Redesigning a minibinder for a bacterial heavy-metal-associated domain

The target, a bacterial heavy-metal-associated domain-containing protein: MRTEILKVTGMTCGGCVSIIENALRTVPGVSSVAVSLANQEAIVQFSEAQTSQEQLQSAIEKAGYGVAKSGLAAPVSAKGGCCA

The starting minibinder, 93 residues long: SLRVYRRFLRMLKEFARENPKHLPKAVVKIIKKMTVEDIEKGEMYFIDEDDGEEYVVKIEVYPEDENYYVLELYFFDKNGNLIFFIWMPMPKN

Predicted structure:
């Protein structure tokens, strides 16, 4: 069991939370997800035997959000279109 | 059922204990004070004694499918802004 902290860019409102939750829910081995809107962080507990940080990052990026753990400043804009 | 709520409450308290530096202090305090009754009611009100700030927590527990229950927690400040969210699946067995 491992905890990974992902800096997620583009989280602008509460509607983004359900989108990120749904994306991470599709990843096998995720034990819990916590999202801090104030810090723009996702705190994910997962089984290293079933998934990896790269799979978690890919799921968030597929949902339309950026992840700073990829080694770049967060160039991805908030295209996720969360609540108005 | 009460067994599902007790299991989720235990999992929540372990989560807060393992990750205190990544959680707002109010969230940690709320989880420490949370009871099975709060989960059963689906909501909890909390006033942080240190700063007097008020929080509302919405709690949803539901069967995702035949294999899993899910717990969702939505933490709101007094202005109605969502400040923190927790999603936690649990196998039914």

The site centered on a target strand running from S31 to S36, flanked by a helix bearing V17, E21 and R25. The binder's fourth strand lay alongside it, making backbone hydrogen bonds to the target's V33, V35 and L37, while the binder's first helix reached the target's I5 and I43.

Nothing was measured in a lab: every structure and outcome here was computed. Each candidate was compared with its parent, the best design up to that point.

The first candidate, L82W, replaced a binder loop leucine that rested against the target's G14, V17 and L37. It was expected to hurt badly. No reliable bound arrangement emerged, perhaps because tryptophan is too bulky to sit so close to the target's helix.

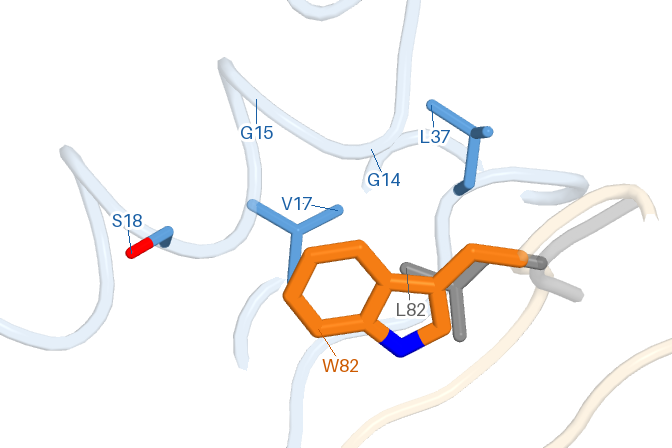
L82W near the target's G14, V17 and L37, with the old side chain gray, the new one orange and target residues blue. In every panel, a dashed line is a polar contact in that particular model; the discussion ignores those that don't recur across predictions.

W87M changed a tryptophan on the binder's fourth strand that touched the target's E21, R25 and V33 and hydrogen-bonded to E21. The prediction barely moved. Methionine kept the backbone bond to V33 and lay against E21 and V33, while the binder's Y62 gained a hydrogen bond to R25. A long, flexible side chain could apparently stand in for the ring.

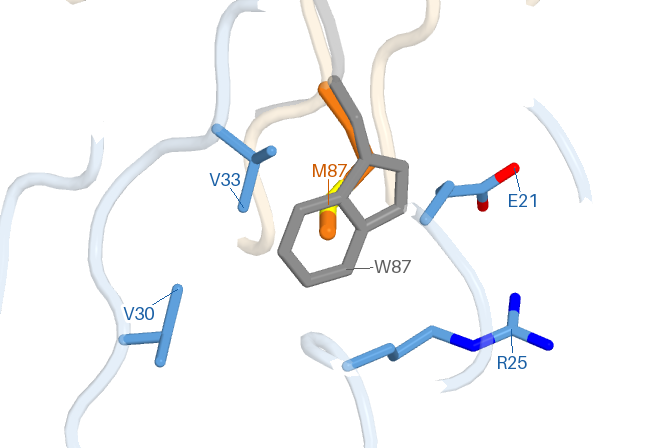
W87M with the target's E21, R25, V30 and V33.

Next door, M88T altered a methionine that leaned on the target's S32. This was expected to hurt, and the binder's placement became uncertain. Short, branched threonine may not cover the surface that methionine reached.

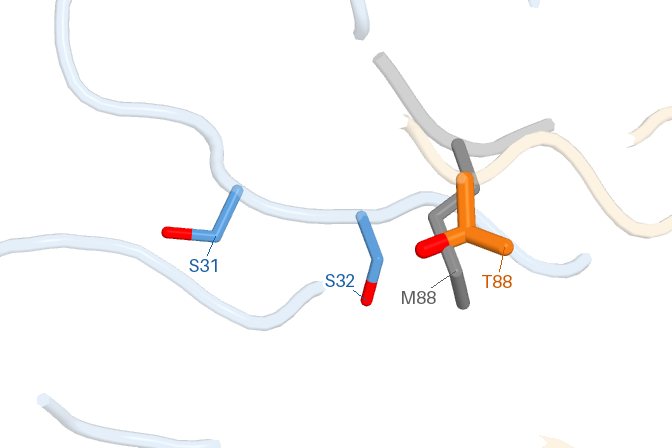
M88T beside the target's S31 and S32.

H22M and L82N came together. The histidine, in the binder's first helix, touched the target's I5 and I43, and the leucine touched G14, V17 and L37. The pair was expected to do serious harm. The complex could not be modelled with confidence. Polar asparagine may suit that greasy patch poorly, but the blame could lie with either mutation.

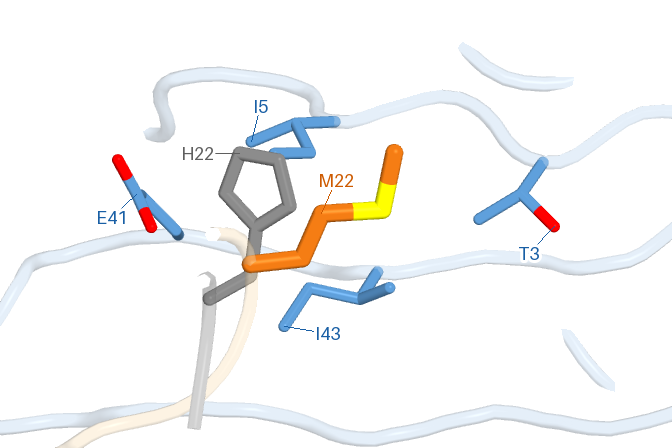
H22M among the target's T3, I5, E41 and I43.

Another candidate combined L23A, at a binder loop residue that grazed the target's I43, with L82V, at the leucine against G14, V17 and L37. No real change was predicted. Alanine brushed the target's N39, and valine retained only L37, suggesting that position 82 could accept a smaller hydrophobic residue.

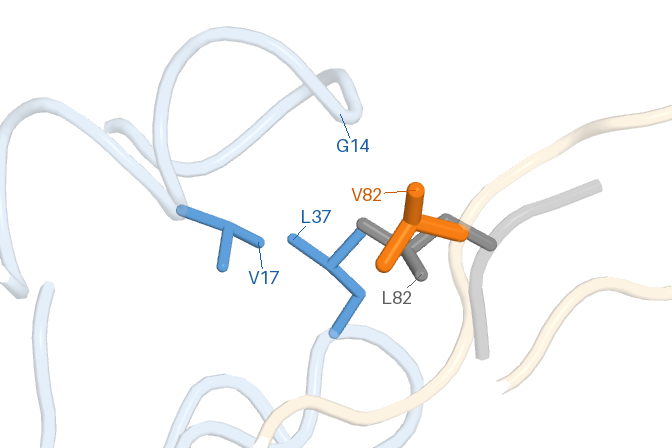
L82V with the target's G14, V17 and L37.

F85Y added a hydroxyl to a binder strand residue nestled against the target's V17, E21 and V35. The expected effect was neutral. Tyrosine made the same contacts, including the backbone bond to V35, and its hydroxyl seemed to add nothing.

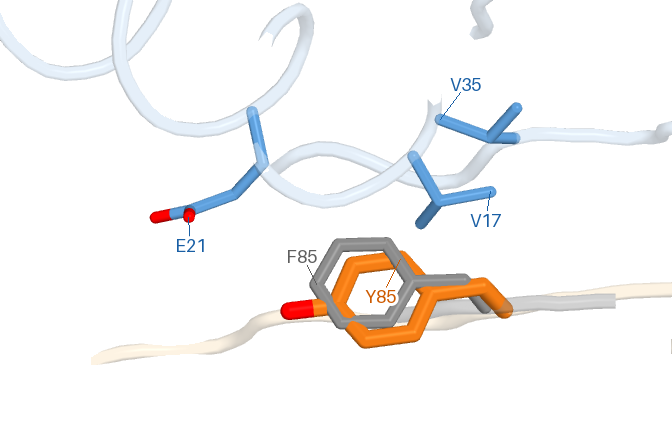
F85Y against the target's V17, E21 and V35.

F84W enlarged the neighboring binder ring, which covered the target's A34, V35, S36 and I43. It was expected to hurt severely. No dependable binding geometry remained, possibly because the larger ring could not fit without prying the paired strands apart.

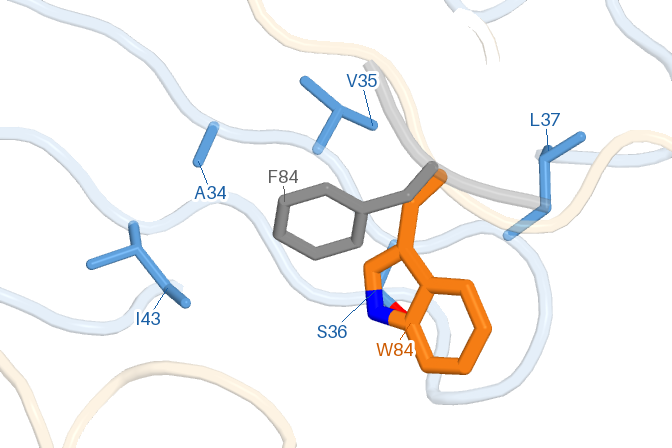
F84W with the target's A34, V35, S36, L37 and I43.

F85L returned to the phenylalanine on the target's V17, E21 and V35. This mutation was expected to help, and the candidate became the parent. Leucine kept V17, E21 and the backbone bond to V35, but no longer packed against V35. The binder's H22 gained a hydrogen bond to the target's E41, while binder residues F15, L82 and F84 each lost a contact. A smaller side chain may have let the binder settle more comfortably, though the contacts alone did not explain the gain.

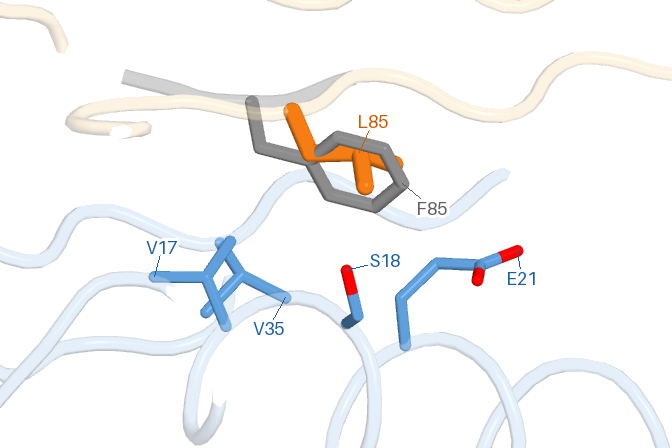
F85L with the target's V17, S18, E21 and V35.

P89R replaced a proline at the end of the binder's fourth strand, where it touched the target's S31. It was expected to help, and was carried forward. Arginine hydrogen-bonded to the backbone of the target's V30 and formed a backbone-to-backbone bond with S31, while the binder's W87 gained contact with both. Proline lacks a backbone NH, so replacing it probably allowed the strand pairing to extend.

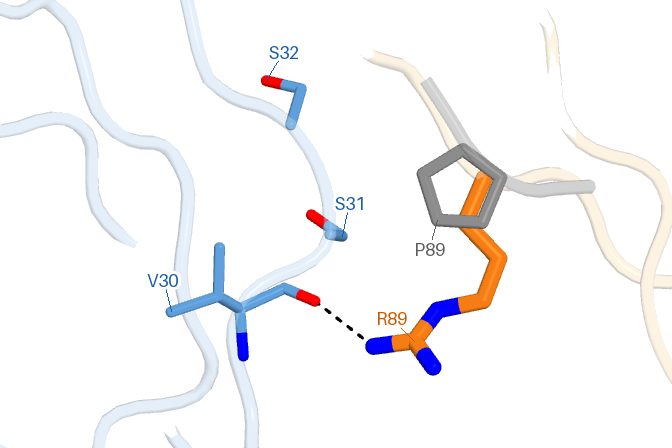
P89R beside the target's V30, S31 and S32.

W87G removed a binder side chain that now spanned the target's E21, R25 and V30 through V33. The loss was expected to hurt. Glycine kept only the backbone bond to V33, and new contacts elsewhere, including a salt bridge from the binder's E64 to R25, did not compensate. Since methionine had been tolerated in an earlier parent, the position seemed to need bulk more than aromaticity. Glycine may also have loosened the strand.

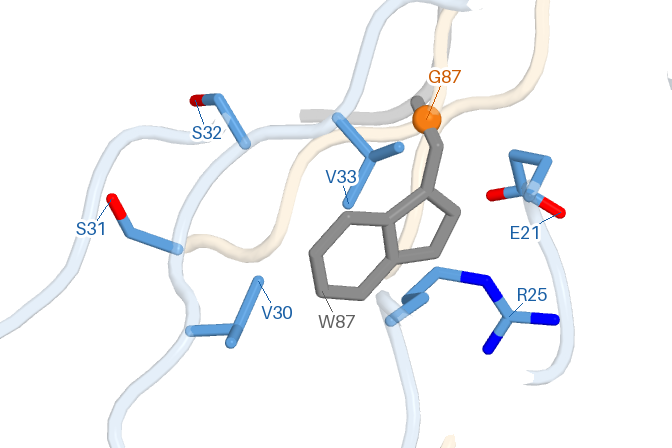
W87G with the target's E21, R25 and V30 through V33.

L12V shortened a residue in the binder's first helix with no lasting target contact. It was expected to make little difference. Valine also stayed clear of the target, which probably explained the result.

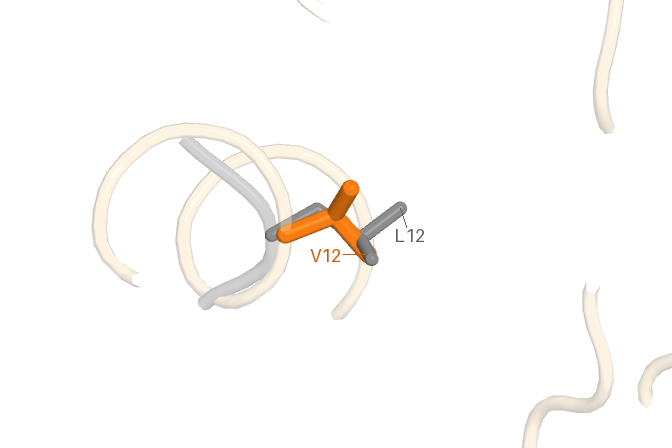
L12V, with no target residue close enough to show.

L23S was paired with E72G. The binder's L23 skimmed the target's N39 and I43, while its E72 formed a salt bridge with R25 but sat near the like-charged E21. Together they left the prediction about level. Serine still skimmed the same residues, and glycine made no steady contact. Losing an attraction and a repulsion at once may have evened out.

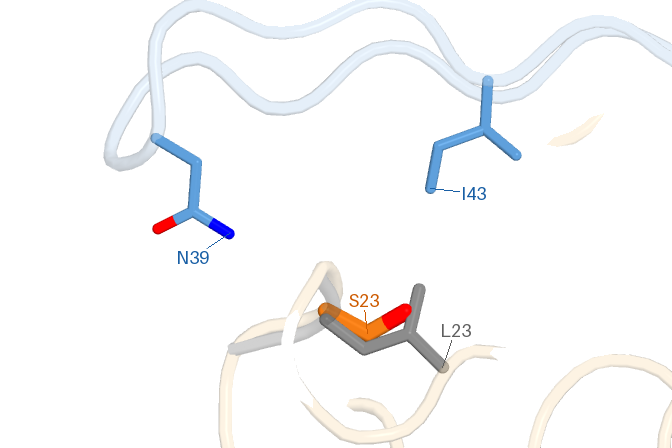
L23S near the target's N39 and I43.

P20E changed a proline in the binder's first helix that had no persistent contact with the target. It was expected neither to help nor to hurt. Glutamate found no partner either, and the binder's H22 slipped off the target's I43 at no apparent cost.

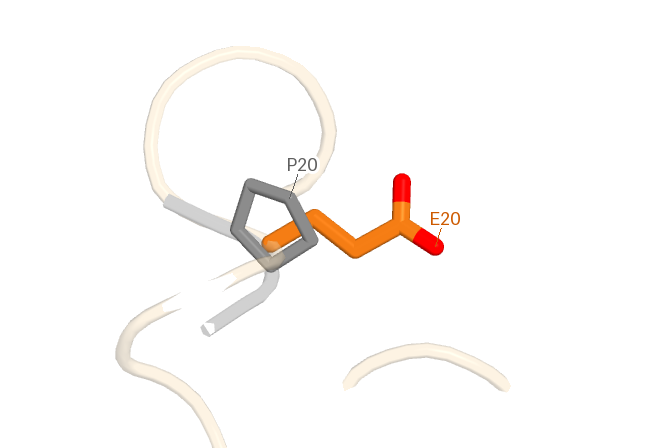
P20E, with no target residue within drawing range.

The next candidate combined P20E with L2N, also in the binder's first helix. Neither original residue held a contact with the target. The pair was expected to help, giving a new parent. Neither replacement engaged the target, but the binder's L23 now rested on the target's I43, while H22 lost I43 and its bond to E41. Because P20E alone was neutral, L2N seemed to matter, alone or in combination. The contacts offered no clear reason.

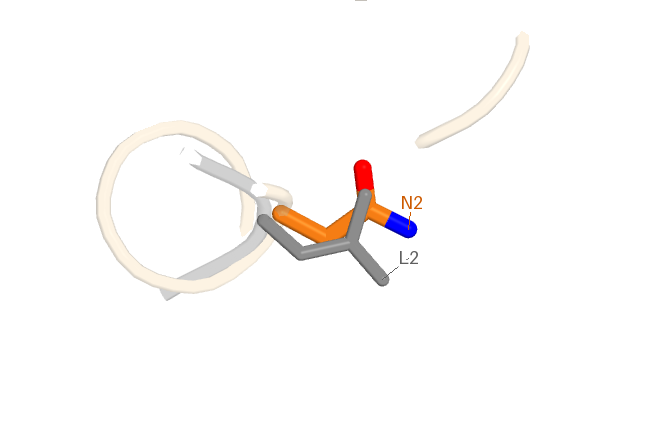
L2N, with no target residue near enough to appear.

L82Q and W87Y changed the binder leucine on the target's G14 and V17 and the tryptophan spanning E21, R25 and V30 through V33. This combination was expected to hurt. Glutamine kept both contacts and added a hydrogen bond to the target's S18, while tyrosine lost V30 and S31. The binder's Y62 and E64 gained polar links to R25. Those extra bonds may not have repaid the loss of hydrophobic surface, though neither mutation was tested alone.

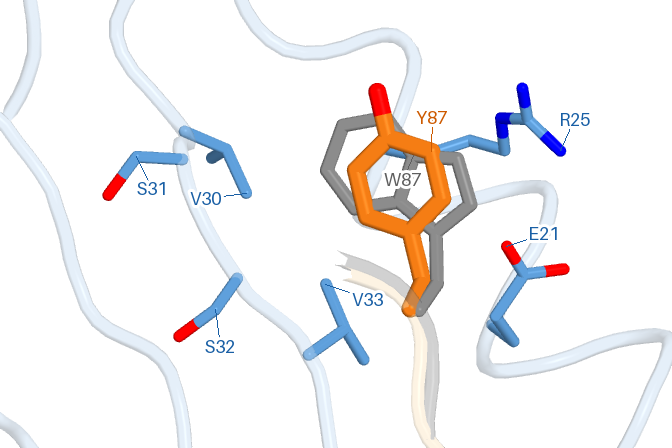
W87Y with the target's E21, R25 and V30 through V33.

E40A removed a charge from the binder's third helix, at a position without steady target contact. The outlook was essentially unchanged. Alanine made no contact either, consistent with a position outside the interface.

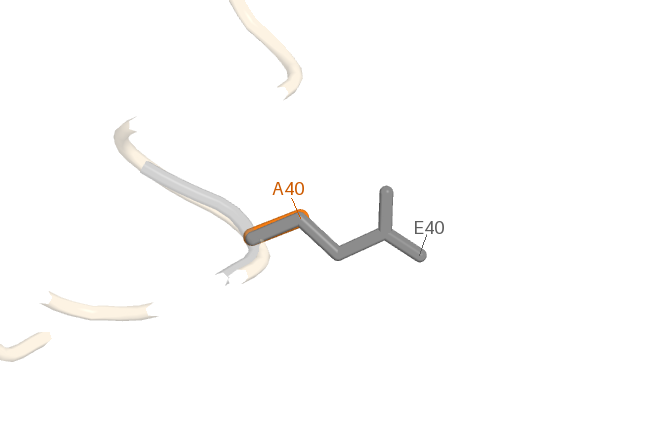
E40A, with no target residue close enough to draw.

The best design overall carried L2N, P20E, F85L and P89R. It had a confidently modelled interface and was predicted to be far better than the start.

Its sequence: SNRVYRRFLRMLKEFARENEKHLPKAVVKIIKKMTVEDIEKGEMYFIDEDDGEEYVVKIEVYPEDENYYVLELYFFDKNGNLIFLIWMRMPKN

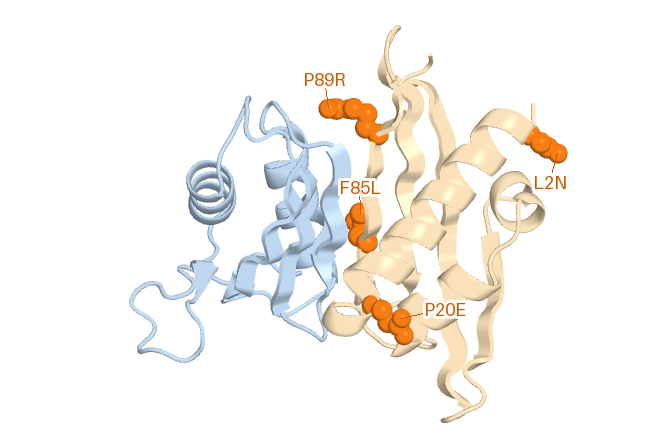
The final complex, with the target pale blue, the binder pale orange and the side chains that differ from the start as orange spheres.

For this target, the predictions favored a binder strand pairing through its backbone with the target's S31, V33, V35 and L37. Along that stretch of the binder, they favored a modest hydrophobic residue at 82, phenylalanine at 84, leucine over an aromatic ring at 85, a substantial side chain such as tryptophan or methionine at 87, methionine over threonine at 88, and arginine over proline at 89. The binder's first helix and the loop after it added cover over the target's I5 and I43, and the pairing of N2 with E20 was favored for unclear reasons.

The predictions argued against tryptophan at binder positions 82 and 84 and glycine at 87. Polar residues at 82 also looked unpromising, although they were only tried alongside other mutations.